# Designing a minibinder against a MerR family regulator

The binder covers a surface of helices, short strands and loops, where several arginines lie beside small nonpolar patches. The target is a MerR family transcriptional regulator from Actinomycetota, and the binder has 69 residues, with its contacts spread over two helices. All structures and binding outcomes here come from computation, not measurement.

Target sequence: MTSGQEAVFVISVAARLSGLHPQTLRIYERRGLVAPYRTQGGTRRYSQQDIDRLHLIGELTSAGLNLEGVKMVMELQAELTALRKQQKVRRRQRNVLAATAGRAAQLEAENERLRSKIRELDDRLGAVSGELEGLRRIYYRNLPDQADADNG

Starting binder: SNLEDIADHREDLASIKEEMEKLEAKGLENSPEAQKQYNLPKKYYADDQKLLAKEIAAEAEEEAEEESQ

Co-folded model of the target and the binder:
């Protein structure tokens, strides 16, 4: 089964599949109701989506719409489809943003934990340095003029 | 333009003829279904030839009328 996006049908096949005459297909193209792909040689190629579009035009004209009315309905349908796709894209973007925001929040929490750890280690180092300085003062007070004896 | 329409119809005629040639290569006398499949593009080809002839004649009339003015 041909995918709806692949333009494979020449005009006689598209006419048969749509139940329309080739000249009707040309009129619809000139009116902007269908836009078949053109090969390098200029030959029209219709996709399954084009055939479905031609069937829709037939349904609307059978319901009593003129081609201007058909064009308005098809433009509204295209806009509705585009808005629904945009809604899906925005929902996906919000999901990505939420995941990114979640990752950022995780990184901030880890940064805060690391800052707390660094502060704790710095306090410990300061306390040890102070104890060592205090011991050095006591030790050197009890020894006359021995400023550099502990050079290691 | 009318000249662009004429060019378009010639391209369409070529594509329909290619379809007819493919069906002919399969053997039209082999089944009623093959003949039935061939009859539709054959009709479209004949219809398009008539339309093209009318467009060419209309173009010639426009050119003659413009020359007389």
């Amino acid at each position: 089964m041909t995918s709806g996006q692949e333009a494979v049908f020449v005009i006689s096949v598209a006419a048969r599949l749509s139940g329309l005459h080739p000249q009707t297909l040309r009129i619809y193209e000139r009116r902007g109701l269908v836009a078949p792909y053109r090969t390098q040689g200029g030959t029209r190629r219709y996709s399954q989506q084009d055939i479905d579009r031609l069937h829709l035009i037939g349904e609307l004209t059978s319901a009593g719409l003129n081609l201007e009315g058909v064009k308005m309905v098809m433009e509204l349908q295209a806009e509705l489809t585009a808005l629904r796709k945009q809604q899906k894209v925005r929902r996906r973007q919000r999901n990505v943003l939420a995941a990114t925001a979640g990752r950022a929040a995780q990184l901030e929490a880890e940064n805060e934990r690391l800052r707390s750890k660094i502060r704790e280690l710095d306090d410990r180092l300061g306390a040890v340095s102070g104890e060592l300085e205090g011991l050095r003062r006591i030790y050197y007070r009890n020894l006359p003029d021995q400023a550099d004896a502990d050079n290691g | 333009s009318n000249l662009e329409d004429i060019a378009d119809h010639r391209e369409d005629l070529a594509s329909i003829k290619e379809e007819m040639e493919k069906l002919e290569a399969k053997g039209l006398e082999n089944s009623p279904e093959a003949q039935k499949q061939y009859n539709l593009p054959k009709k479209y080809y004949a219809d398009d030839q008539k339309l093209l002839a009318k467009e060419i004649a209309a173009e010639a009339e426009e050119e003659a009328e413009e020359e007389s003015q």

Each step makes substitutions in the parent sequence, the best design so far, and is compared with it. Substitutions always refer to the binder.

1. What do D5Y and D8Y do, given that D5 forms a salt bridge with target R30, and D8 with target R38 and R44? The pair is computed to be unfavorable, and the variant has no reliable placement on the target. Neutral tyrosines probably cannot replace the attraction between aspartate and arginine.

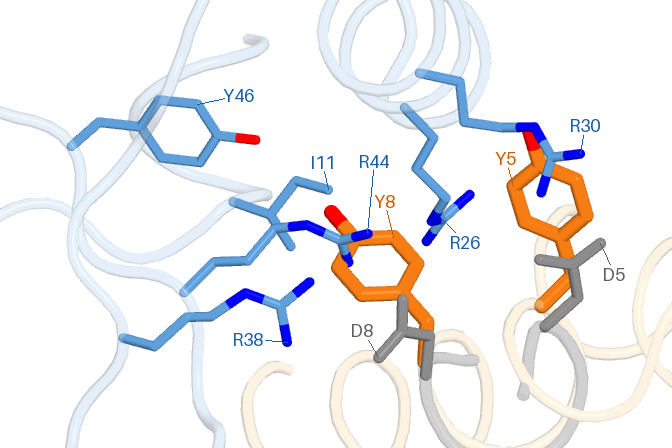
D5Y and D8Y, overlaid on the parent pose near target R30, R38 and R44, with old side chains gray, new ones orange and target residues blue. Throughout, dashed lines are the polar contacts of just the one model drawn; the text follows the consensus of the predictions, so the two can differ.

2. Binder D12 rests against target I11 and R26 and pairs with the charges of R26 and R44, while K43 grazes target H21. How do D12G and K43R fare? The variant is predicted to bind worse, and its position is uncertain. Glycine is the likelier cause, since it removes the carboxylate and tends to loosen helices.

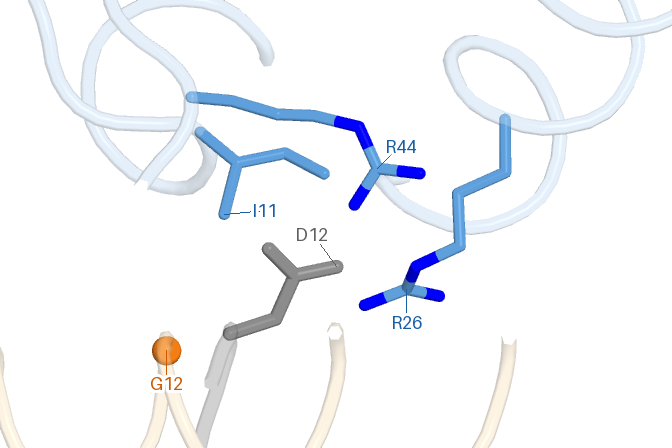
D12G, overlaid on the parent pose, with target I11, R26 and R44.

3. What follows from H9Y, E19I and D48F? H9 hydrogen-bonds to target Q23 and R26, E19 hydrogen-bonds to target S12 and touches V13, and D48 forms a salt bridge with R26. Together they are predicted to diminish binding, leaving no dependable pose. Trading polar partners for greasier side chains may suit this charged surface poorly.

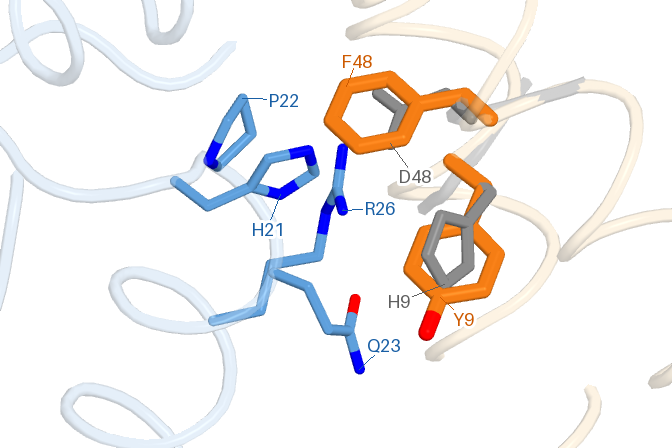
H9Y and D48F, overlaid on the parent pose, near target Q23 and R26.

4. Binder E11 brushes target G41, G42 and T43, I16 lies against target I11 and S12, and Q37 has no lasting contact. What is the effect of E11N, I16M and Q37E? This set is computed to be favorable and becomes the parent sequence. N11 hydrogen-bonds to the G41 backbone, M16 also reaches target P22, and E37 meets target R16. These gains may outweigh losses elsewhere, including binder D5's salt bridge to R30.

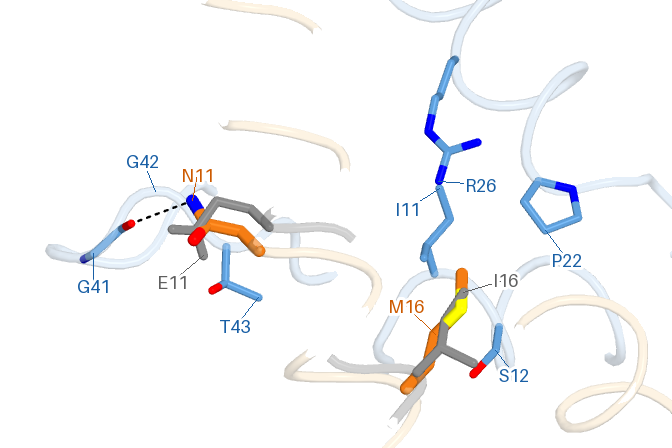
I16M and E11N with target I11, S12, P22 and G41.

5. How do N11E, Y44E and L51E turn out? N11 bonds to the target G41 backbone, Y44 lies across target S12, A15, H21 and P22, and L51 skims Q23 and R26. The variant is expected to be a much weaker binder, with no trustworthy pose. Position 11 merely reverts, so the main suspect is losing the broad ring of Y44.

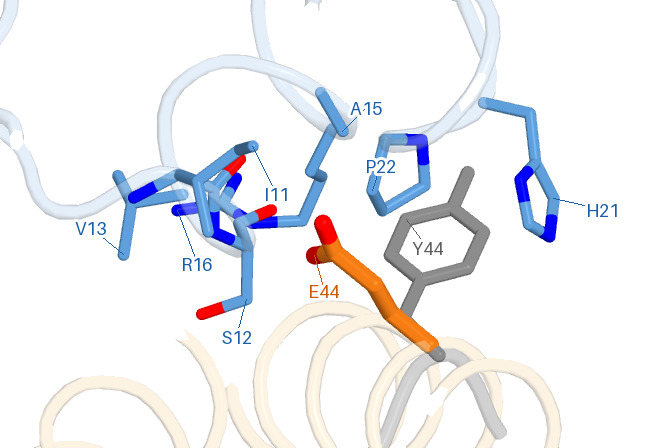
Y44E, overlaid on the parent pose, with target S12, A15, H21 and P22.

6. Binder M16 touches target I11, S12 and P22, whereas E62 makes no steady contact. What comes of M16E and E62K? They are predicted to boost binding, and both carry forward. E16 keeps I11 and S12 and adds a salt bridge to target R26, while K62 stays off the interface. The new charge pair is the likely reason, although the substitutions are not tested separately.

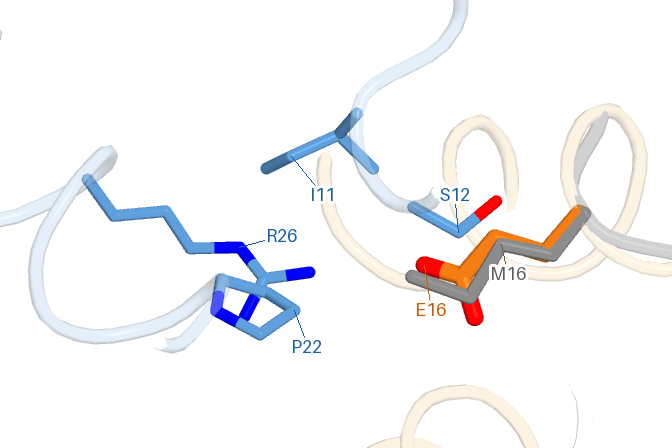
M16E with target I11, S12, P22 and R26.

7. What happens with H9L and E16L, where H9 hydrogen-bonds to and leans on target R26, and E16 contacts I11, S12 and R26? The design is predicted to bind far worse. L9 only grazes R26, L16 only grazes S12, and binder S15 and E19 lose their packing against target V10 and V13. Losing the salt bridge at position 16 plausibly contributes.

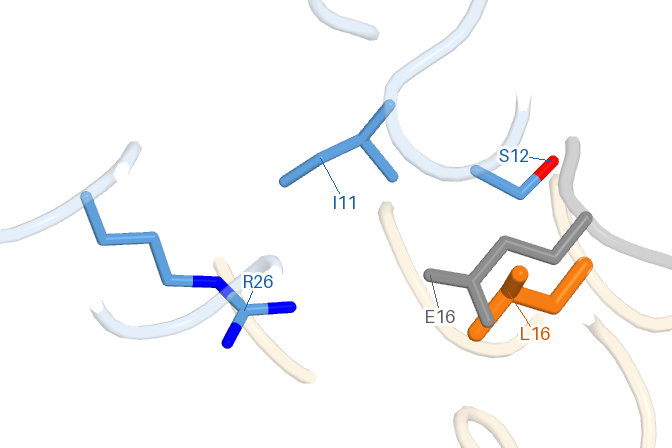
E16L with target I11, S12 and R26.

8. Binder D12 pairs with target R26 and R44, L40 rests on target R16, and D47 hydrogen-bonds to target H21. Do D12Y, L40Q and D47S help or hurt? The combination is computed to be strongly unfavorable and cannot be placed with confidence. Removing acids from both helices probably leaves this basic surface short of partners.

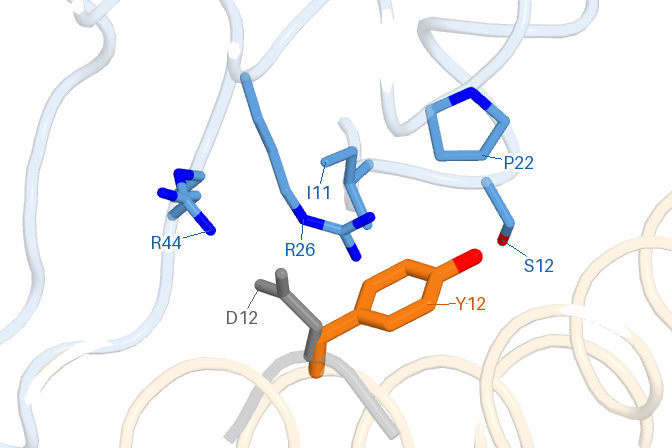
D12Y, overlaid on the parent pose, with target I11, R26 and R44.

9. What about N11S and D47E, given that N11 bonds to the target G41 backbone and D47 both bonds to and presses against H21? They are predicted to diminish binding sharply. S11 bonds to target T43 instead, and E47 keeps the H21 hydrogen bond but loses the packing. Charge is unchanged, so side-chain length may matter, though these modest shifts hardly explain so large a drop.

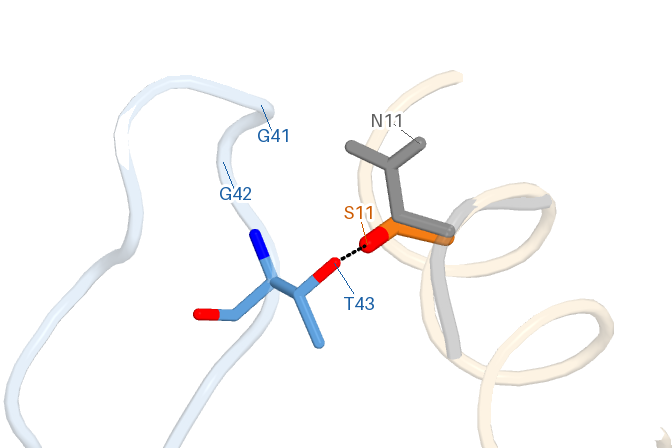
N11S with target G41, G42 and T43.

10. Binder D8 pairs with target R38 and R44, and D47 engages H21. Where do D8T and D47H lead? A much weaker binder is expected, with no settled pose. Threonine cannot form salt bridges, and histidine may fit poorly beside H21; either could be responsible.

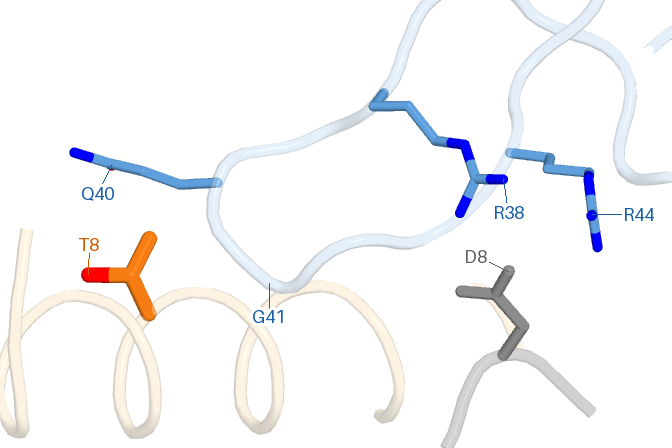
D8T, overlaid on the parent pose, with target R38 and R44.

11. How does the design respond to H9F, L40K and K43M? H9 bonds to target R26, L40 lies against R16, and K43 has no stable contact. It is predicted to bind worse. F9 touches R26 without the hydrogen bond, K40 scarcely meets R16, and M43 remains uninvolved. Repulsion between lysine and arginine may play a part.

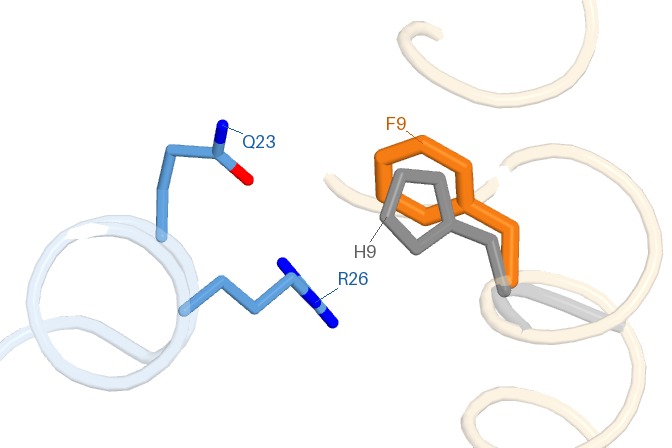
H9F with target Q23 and R26.

12. With D12 paired to target R26 and R44 and L40 resting on R16, what do D12Q and L40E bring? The result is computed to be highly unfavorable, and its binding mode is unresolved. Glutamine is polar but neutral, which suggests, in line with the glycine and tyrosine variants, that position 12 needs its charge.

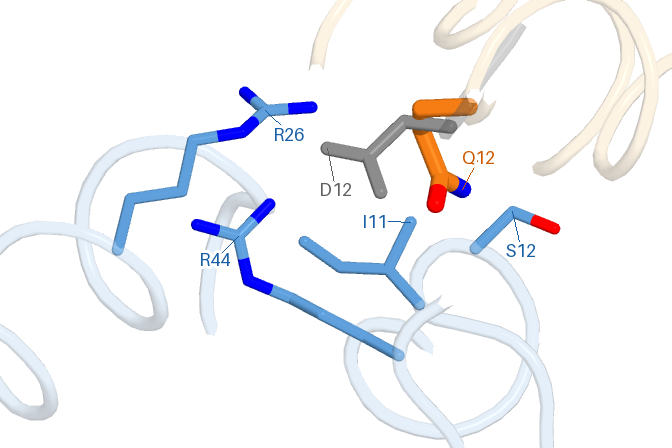
D12Q, overlaid on the parent pose, with target I11, R26 and R44.

13. Binder H9 bonds to target R26, P41 touches R16, and A53 has no regular target contact. What is the outcome of H9L, P41A and A53K? This variant is predicted to bind better and becomes the parent sequence. L9 just brushes R26, and neither A41 nor K53 holds a contact, so the interface does not explain the gain. Replacing proline may steady the second helix. H9L also appears in step 7, which points toward E16L as the trouble there.

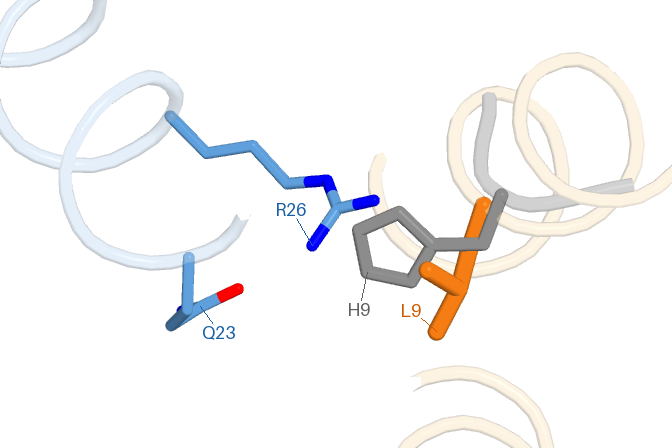
H9L with target Q23 and R26.

14. What results from E19L, Y44E and L51I, when E19 touches target V13, Y44 covers S12, A15, H21 and P22, and L51 meets Q23? Predicted binding is greatly diminished, and no convincing pose emerges. Y44E is shared with step 5, strengthening the inference that this patch favors an aromatic ring over an acid.

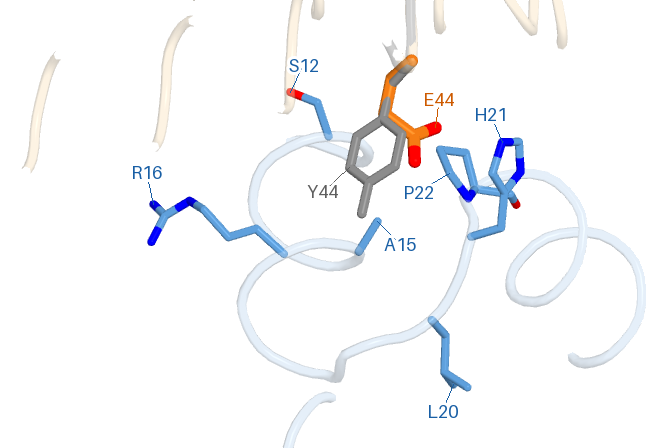
Y44E, overlaid on the parent pose, with target S12, A15, H21 and P22.

15. Binder E16 contacts target I11 and pairs with R26, K43 skims H21, and D47 bonds to H21. How do E16K, K43E and D47G perform? The variant is expected to be a far weaker binder, of uncertain placement. Lysine would bring positive charge toward R26, and glycine offers H21 no side chain, so both are plausible causes.

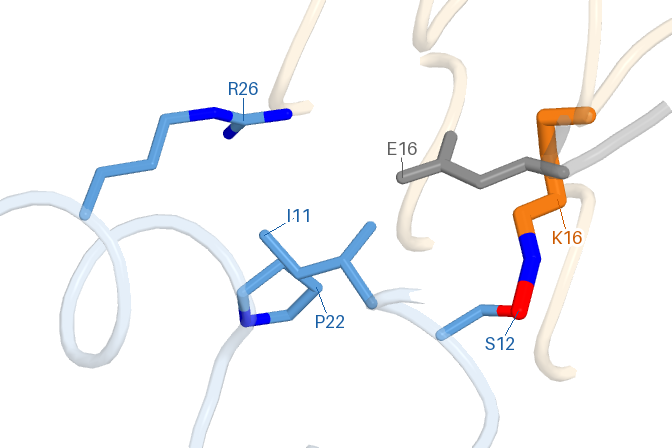
E16K, overlaid on the parent pose, with target I11 and R26.

16. What do D5E, E19Q and D48E change? D5 hardly reaches target R30, E19 rests on V13, and D48 forms a salt bridge with R26. They are computed to be markedly unfavorable. Yet E5 gains a salt bridge to R30, Q19 adds target V10, and E48 keeps its bridge while packing against P22 and R26. These contacts do not account for the decline.

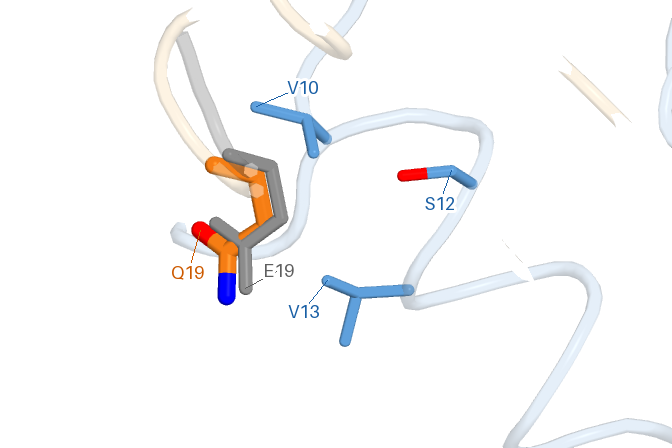
E19Q with target V10, S12 and V13.

17. Binder L9 grazes target R26, E16 contacts I11 and pairs with R26, and D47 bonds to H21. What is the effect of L9F, E16A and D47G? The design is predicted to bind much worse. F9 settles against R26, but A16 only brushes S12 and G47 loses H21. The added packing apparently cannot offset the missing polar contacts.

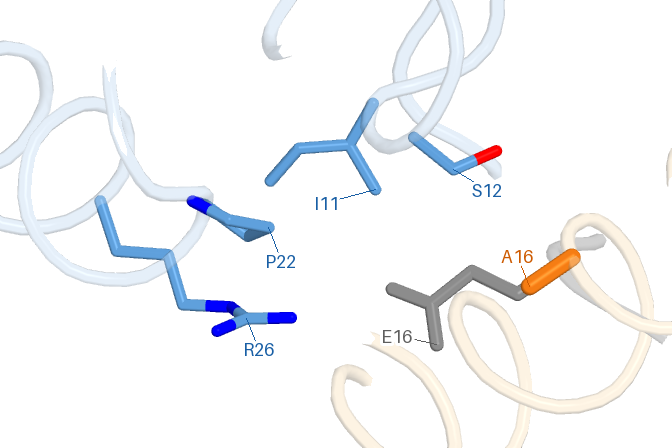
E16A with target I11, S12 and R26.

18. How do E19Q, E37M and L51R fare, given that E19 touches target V13, E37 now forms a salt bridge with R16, and L51 lies against Q23? They are predicted to diminish binding substantially. Q19 keeps V13, M37 touches R16 without the bridge, and R51 adds a hydrogen bond to Q23. Each substitution makes the binder less negative, which probably suits an arginine-rich surface badly.

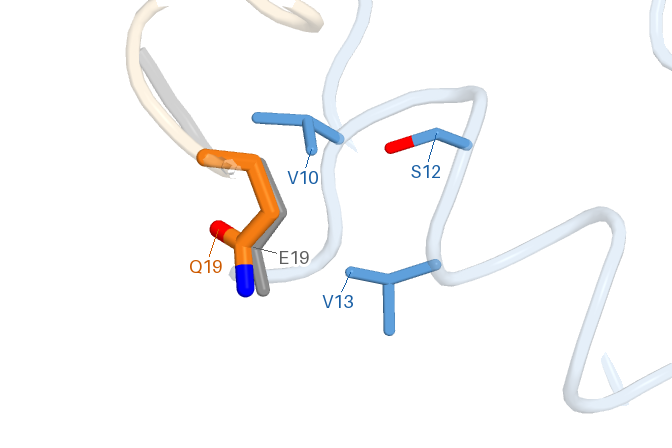
E19Q with target V10, S12 and V13.

The best design is the one from step 13. It carries H9L, E11N, I16E, Q37E, P41A, A53K and E62K, has a confidently modelled interface, and is predicted to bind far better than the starting binder.

Final binder: SNLEDIADLRNDLASEKEEMEKLEAKGLENSPEAQKEYNLAKKYYADDQKLLKKEIAAEAEKEAEEESQ

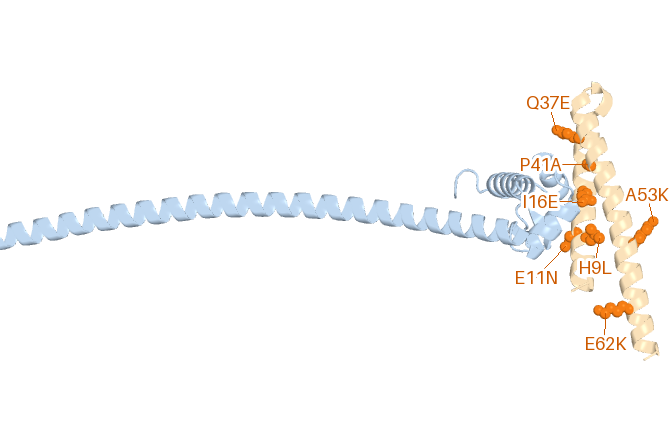
The final complex, with the target pale blue, the binder pale orange and side chains that differ from the start as orange spheres.

The predictions favor acids placed against this target's arginines: binder D8 for R38 and R44, D12 for R26 and R44, E16 and D48 for R26, and E37 for R16. They also favor aromatic Y44 over the target patch from S12 to P22, short acidic D47 at H21, and N11 beside the G41 backbone. Binder S15, E19, L40 and L51 complete the packing against target V10, V13, R16 and Q23, respectively.

Because substitutions come in groups, each preference is an inference. The predictions argue against neutralizing the interface acids, placing lysine opposite arginine, or replacing Y44 with an acid. Even variants that lengthen D47 or D48 to glutamate are predicted to bind much worse, so neither conserved charge nor extra contacts is enough to ensure a favorable prediction.